User: How can a small protein grip both an exposed strand edge, with its backbone hydrogen-bonding groups, and a neighbouring helix that mixes greasy and charged side chains? The target is UPF0102 protein D3Z38_08775 from Eubacteriales.

Target: MTNQQLGTLGENTAAEYLTRKGYRILCRNFRCREGEIDIVALKDDTLHFIEVKTRQGVLFGHPLESVTKKKAAHMRAAASRFLAQWPKGWKRPAQIRMDAIAIEIDHVPNI

Starting 80-residue minibinder: MRVEAEVRPKDEDYYLVDIYFPDGYKLTYTAELPKDVRRTRQRLTIRRSDGSVLRITIDLERLPDGEVRVRVDAEERPPQ

In silico complex, binder last:
């Protein structure tokens, strides 16, 4: 499986998972100069800006928190751009949240 | 916990697995089963930033008549 196929599988899986949990998907793959957001979803009047991380195989350790803070800043900038484009007449969300979903895919050798 | 699932071909080495959760929702996953492999086990772990975890184990088996069979188990941990 290519890296592009893995990323697509991960984002599709995350979107279906969120739908199962009662989220309404408003946008996928929102991009601007300041950053990007993988999924924008609404649940209970809370607007969620969601990063999807997809990995294949067994990985050592967890991502560094400093790297996550840089991505969080880029996500916040992109979220601000998304909100600036909120359609007139649409109900505005009561709260904003920044979330992450990690999807790990392990292949167990078959013997 | 075992969950209901169906498998259908997609490409020569790939199958679509439709997973039916008890709450009525469906998740479709593309699983690999190469032609020269009789069985695979793939583990999909979905972690949220709130600490919740959904772990799905997908077993594919190629039977002697060429039919592919699927078994799916799921475990879910609530937010912490």
């Amino acid at each position: 499986m290519t890296n592009q196929q893995l990323g697509t599988l991960g984002e599709n899986t995350a979107a279906e998972y969120l739908t199962r949990k009662g989220y309404r998907i408003l946008c996928r793959n929102f991009r601007c100069r300041e950053g990007e957001i993988d999924i924008v979803a609404l649940k209970d009047d809370t607007l969620h800006f969601i990063e999807v991380k997809t990995r294949q195989g067994v990985l050592f350790g967890h991502p560094l928190e400093s790297v996550t803070k840089k991505k969080a800043a880029h996500m916040r900038a992109a979220a601000s751009r998304f909100l600036a484009q909120w359609p007139k007449g649409w109900k505005r969300p009561a709260q904003i949240r920044m979330d992450a979903i990690a999807i790990e895919i392990d292949h167990v050798p078959n013997i | 916990m075992r969950v209901e699932a169906e498998v259908r071909p997609k490409d020569e080495d790939y199958y679509l697995v439709d997973i039916y959760f008890p709450d009525g929702y469906k998740l479709t996953y593309t699983a690999e089963l190469p032609k020269d492999v009789r069985r695979t086990r793939q583990r999909l772990t979905i972690r949220r930033s709130d600490g919740s975890v959904l772990r799905i184990t997908i077993d594919l088996e190629r039977l002697p008549d060429g039919e592919v069979r699927v078994r799916v188990d799921a475990e879910e941990r609530p937010p912490q």

Model: The binder pairs its backbone, from Arg41 to Ser49, with the target's between Val108 and Ala100. Along the helix, binder Ile46 and Leu54 meet target Tyr17, while binder Phe21, Asp23, Tyr25 and Glu76 gather around target Arg20. All structures and outcomes here are computed, with no experiment behind them. Each binder variant is compared with the baseline, the best design so far.

User: Is phenylalanine 21 to leucine an improvement?

Model: No, a predicted step backward. Phe21, on strand 2, rests against target Arg20, and with leucine no reliable pose emerges. A flat ring may suit arginine better than a smaller, branched chain.

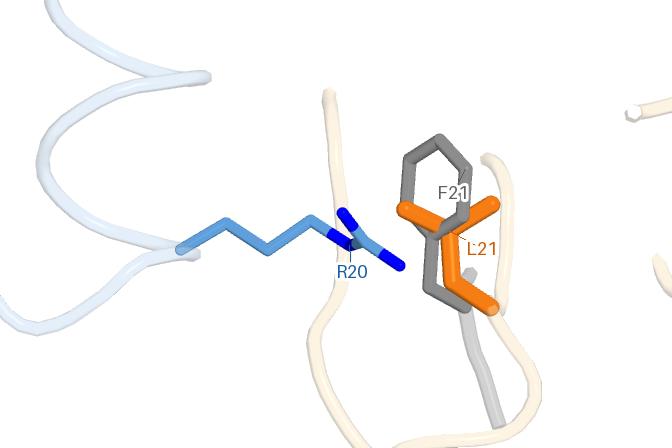
Phenylalanine 21 (gray) to leucine (orange), with target Arg20 (blue). The close-ups each come from a single predicted structure, whose polar contacts are dashed; the text goes by what most predictions agree on, which may be fewer bonds.

User: How does leucine 54 to tryptophan affect binding?

Model: Predicted binding decreases. Leu54, on strand 5, lies against target Tyr17. The variant cannot be placed with confidence, perhaps because the double ring needs too much room.

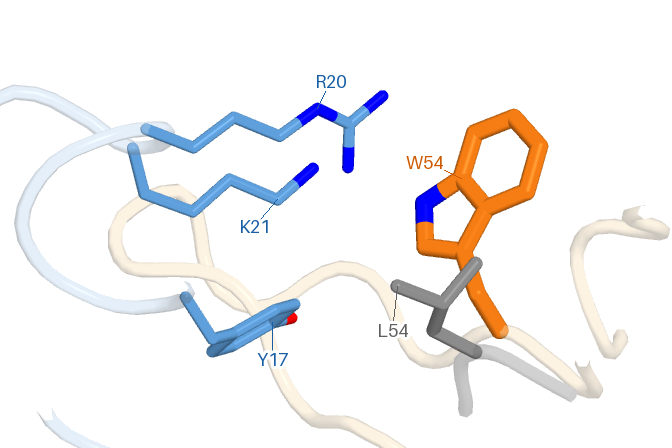
Leucine 54 to tryptophan, overlaid on the earlier pose, with target Tyr17, Arg20 and Lys21.

User: With glutamate 12 to aspartate, is binding tighter or weaker?

Model: About equally tight, as modelled. Neither loop residue keeps a target contact. Binder Tyr25 gains packing and a hydrogen bond with target Glu16, but the baseline stays.

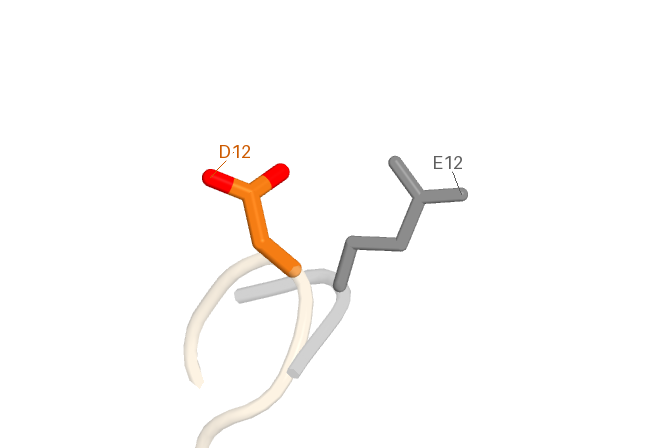
Glutamate 12 to aspartate, with no target residue nearby.

User: Does leucine 44 to phenylalanine improve on the baseline?

Model: No, it is predicted to be worse. Leu44, on strand 4, grazes target Thr13, Ile103, Glu104 and Ile105. Phenylalanine leaves the pose uncertain, suggesting that light contact need not mean spare room.

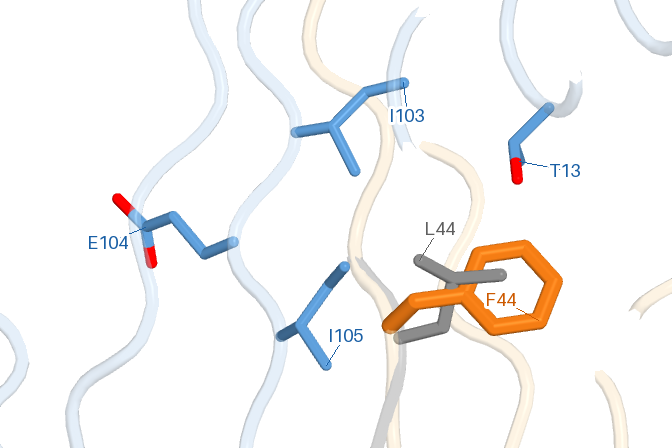
Leucine 44 to phenylalanine, with target Thr13, Ile103, Glu104 and Ile105.

User: Classify the effect of glutamate 76 to aspartate.

Model: Decreased predicted binding. Glu76, on strand 6, forms salt bridges with target Arg20 and Lys21. Aspartate keeps the charge but yields no dependable pose, plausibly because it is one carbon shorter.

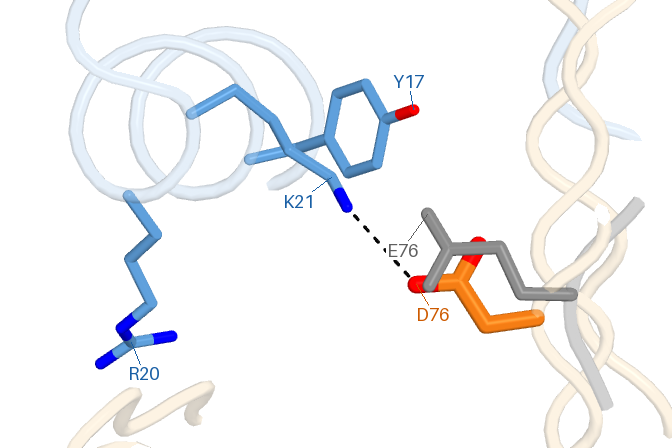
Glutamate 76 to aspartate, with target Tyr17, Arg20 and Lys21.

User: Does serine 49 to threonine tighten or loosen binding?

Model: Neither, by prediction, so serine stays. Both loop residues pair backbones with target Ala100. Threonine trades an additional hydrogen bond to that residue for packing, apparently an even exchange.

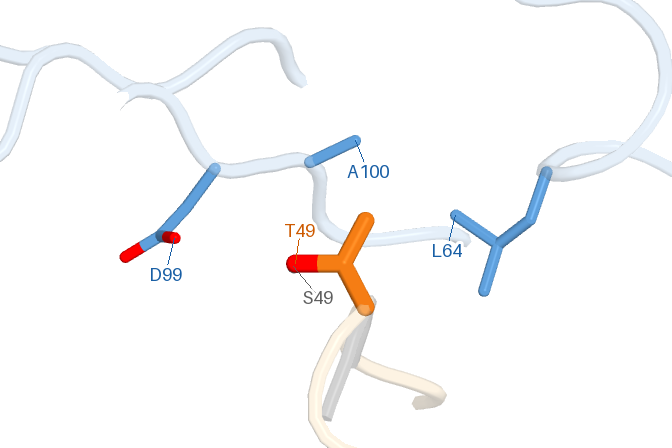
Serine 49 to threonine, with target Leu64, Asp99 and Ala100.

User: Is tyrosine 25 to histidine an improvement?

Model: Yes, a predicted improvement, and it becomes the baseline. Tyr25, on strand 3, touches target Thr19 and Arg20, while histidine keeps only Arg20. The smaller ring may fit more comfortably, though the contacts alone do not explain the gain.

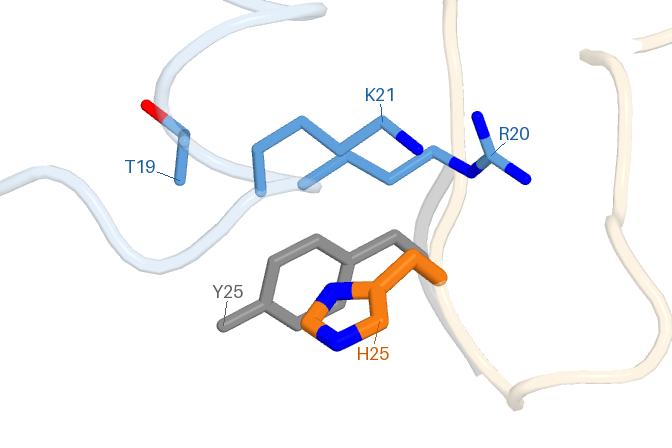
Tyrosine 25 to histidine, with target Thr19, Arg20 and Lys21.

User: What does glutamine 42 to phenylalanine do to binding?

Model: Computed binding decreases. Either residue on strand 4 lies against target His107. Binder Arg39 and Thr40 gain hydrogen bonds to target Asn110 and His107, but binder Arg41 and Leu44 lose packing against target Val108 and Thr13, which may cost more.

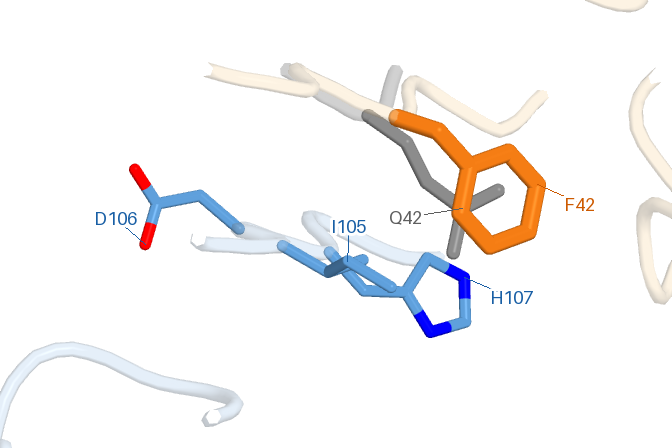
Glutamine 42 to phenylalanine, with target Ile105, Asp106 and His107.

User: Is binding stronger or weaker with leucine 54 to tyrosine?

Model: Far weaker, in the prediction. Leucine's contact with target Tyr17 gives way to an unsettled pose. As with tryptophan, an aromatic ring seems too bulky here.

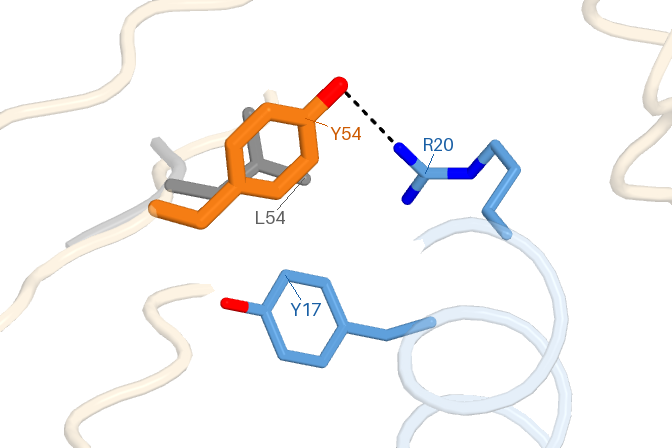
Leucine 54 to tyrosine, with target Tyr17 and Arg20.

User: Does serine 52 to glycine beat the baseline?

Model: No, the predictions are roughly equal, so the baseline holds. Ser52, on strand 5, brushes target Tyr17, whereas glycine has no lasting contact. Binder Ser49 gains packing against target Ala100, while binder Arg48 loses its contacts with target Asp99 and Ile101.

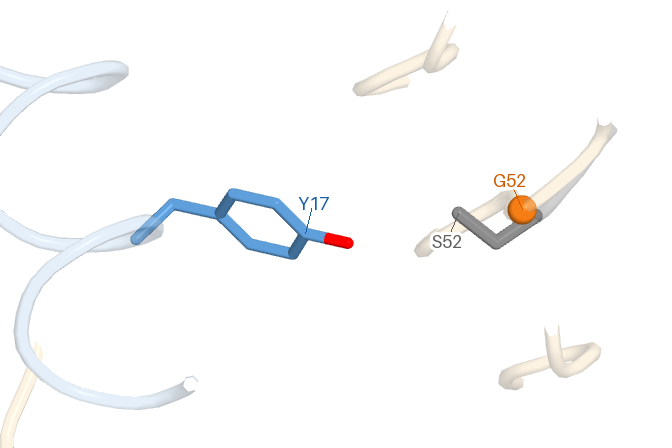
Serine 52 to glycine, with target Tyr17.

User: Classify the effect of arginine 48 to alanine.

Model: Increased predicted binding, and the change is carried forward. Arg48, on strand 4, packs against target Tyr17 and Ile101, hydrogen-bonds to target Tyr23 and forms a salt bridge with target Asp99. Alanine only skims target Tyr17, Ala100 and Ile101. Confining a long, charged chain in partly greasy surroundings may cost more than its contacts repay.

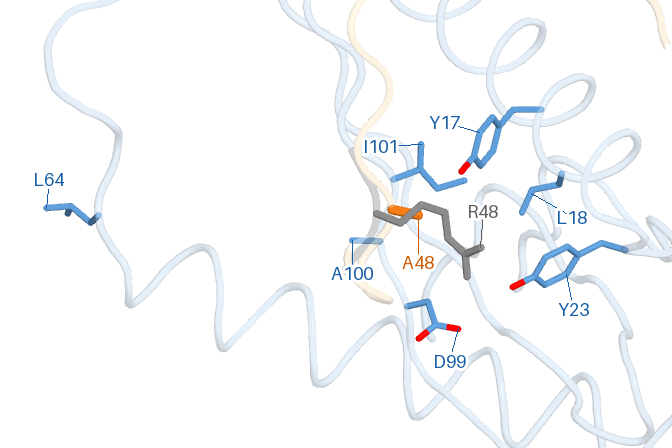
Arginine 48 to alanine, with target residues including Tyr17, Tyr23, Asp99 and Ile101.

User: Does glutamine 42 to histidine bind more or less tightly?

Model: Less tightly, as modelled. Contact with target His107 persists, but binder Arg41 again loses its packing against target Val108.

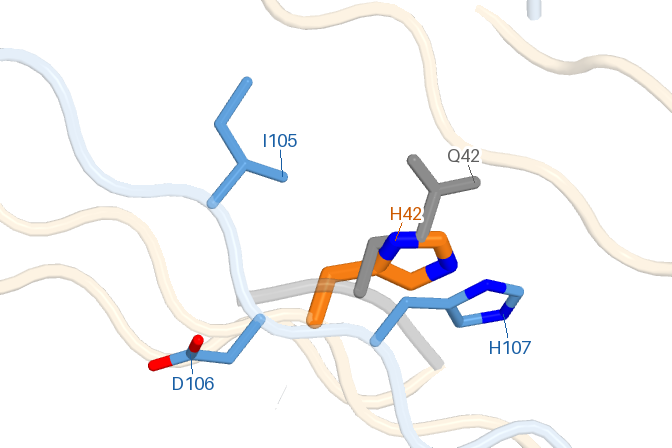
Glutamine 42 to histidine, with target Ile105, Asp106 and His107.

User: Is serine 52 to glycine an improvement on the current baseline?

Model: Yes, a predicted improvement, and it joins His25 and Ala48 in the baseline. In this background, Ser52 hydrogen-bonds to target Tyr17. Glycine merely grazes that ring, while binder Ala48 now packs against it. Removing serine may let the ring settle against alanine, which would explain why the same change is neutral alongside Arg48.

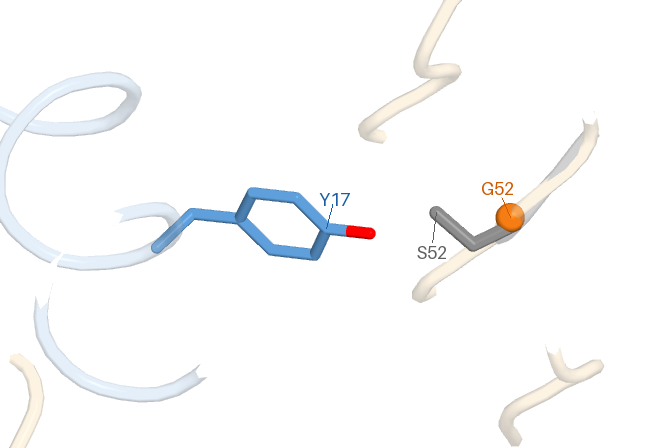
Serine 52 to glycine, with target Tyr17.

User: How does glutamine 42 to histidine affect binding now?

Model: Predicted binding again decreases, although contact with target His107 remains. Binder Arg39 gains a backbone hydrogen bond with target Asn110, and binder Leu44 meets target Ile105, but binder Tyr14 and Arg41 lose packing against target Met1 and Val108. The Val108 loss accompanies every ring tried here, making it a plausible cause.

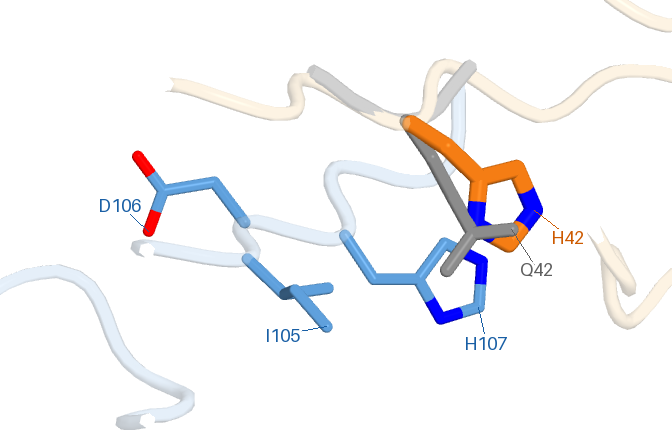
Glutamine 42 to histidine, with target Ile105, Asp106 and His107.

User: Is binding tighter or looser with tyrosine 14 to methionine?

Model: About equally tight, by prediction, so tyrosine stays. Tyr14, on strand 2, rests against target Met1, which the replacement hardly reaches. That contact seems to contribute little.

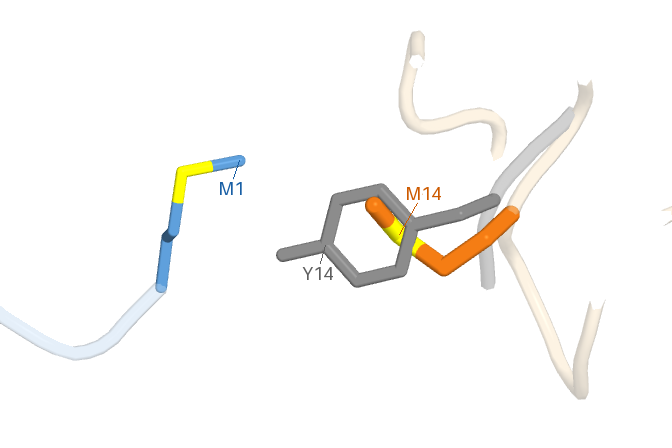
Tyrosine 14 to methionine, with target Met1.

User: Does arginine 39 to lysine improve the design?

Model: No, it is predicted to be roughly equal and is not kept. Arg39, on strand 4, brushes target Asn110. Lysine preserves the charge and touches target Asn110 and Ile111 only lightly.

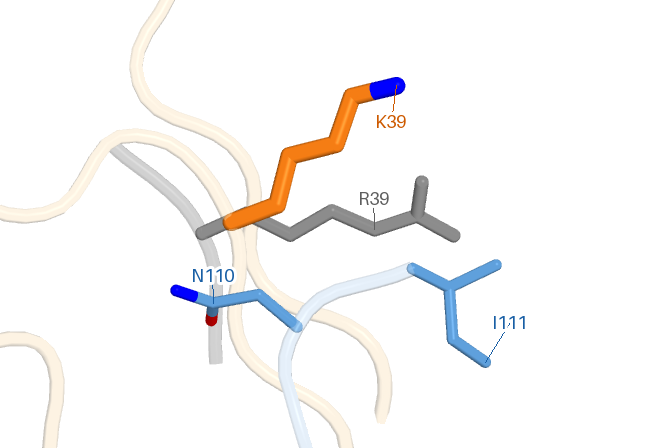
Arginine 39 to lysine, with target Asn110 and Ile111.

User: Classify the effect of glutamate 67 to arginine.

Model: Computed binding is essentially unchanged, and glutamate stays. Neither residue on strand 6 steadily engages the target, probably why reversing the charge matters little.

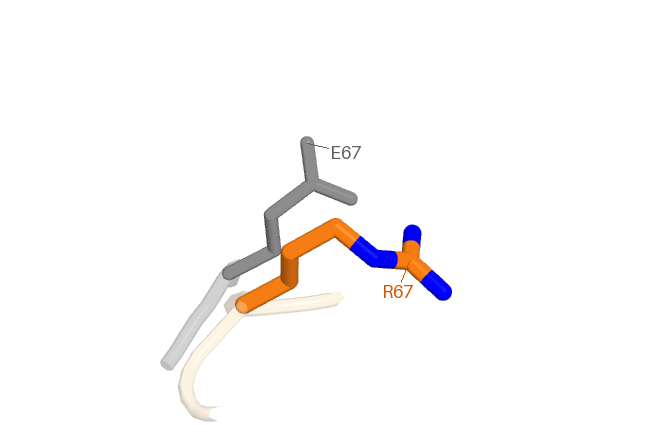
Glutamate 67 to arginine, with no target residue nearby.

User: Does aspartate 11 to serine strengthen or weaken binding?

Model: Expected binding is about equal, leaving the baseline in place. This strand 1 position makes no lasting target contact with either side chain.

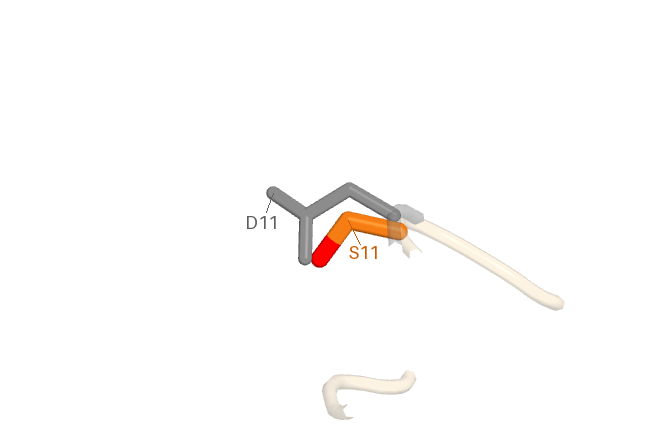
Aspartate 11 to serine, with no target residue nearby.

User: Is isoleucine 46 to threonine an improvement?

Model: No, a large predicted step backward. Ile46, on strand 4, spans target Thr13, Tyr17 and Ile103, and threonine loses Thr13. Binder Tyr29 shifts to that residue from target Leu9 and Ile105, which binder Leu44 takes up, and binder Tyr14 leaves target Met1. A smaller, polar side chain probably fills this greasy seam between helix and strand poorly.

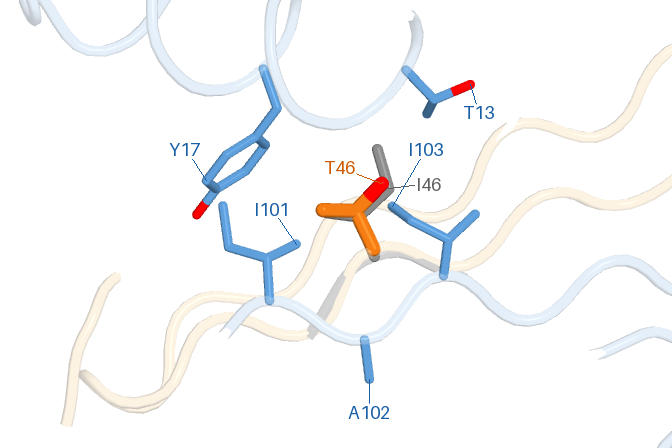
Isoleucine 46 to threonine, with target residues including Thr13, Tyr17 and Ile103.

User: Which design comes out best overall?

Model: The one combining tyrosine 25 to histidine, arginine 48 to alanine and serine 52 to glycine. It is predicted to be far better than the start, with a confidently modelled interface.

Its sequence: MRVEAEVRPKDEDYYLVDIYFPDGHKLTYTAELPKDVRRTRQRLTIRASDGGVLRITIDLERLPDGEVRVRVDAEERPPQ

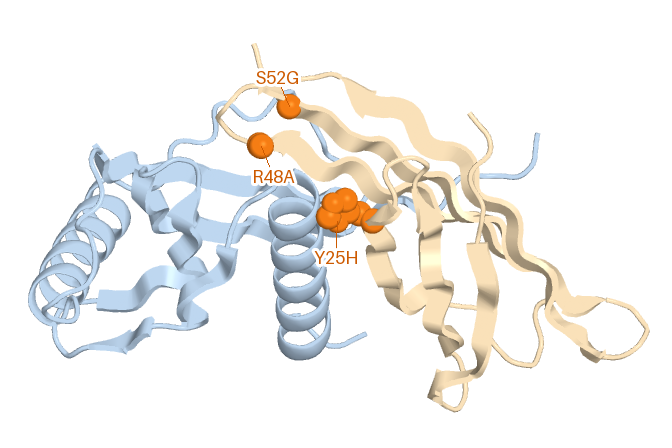
The final complex, with the target pale blue, the binder pale orange and side chains that differ from the start as orange spheres.

User: What does this target want from a binder?

Model: The predictions favor backbone pairing along the target's strand edge, through binder positions 41, 43, 45, 47 and 49, supported by aliphatic side chains: Leu44, Leu54 and especially Ile46, near target Thr13 and Tyr17. Around target Arg20, they favor a binder with phenylalanine at 21, histidine at 25 and glutamate's full reach at 76. Beside target Tyr17 they favor small residues at binder positions 48 and 52, with glycine helping only once alanine is present.

They disfavor aromatic rings at binder positions 42, 44 and 54, leucine at 21, a shorter acid at 76 and polar threonine at 46. The changes tried at peripheral positions 11, 12, 14, 39 and 67 make little predicted difference. Fit at the centre of the interface appears to matter more than adding contacts.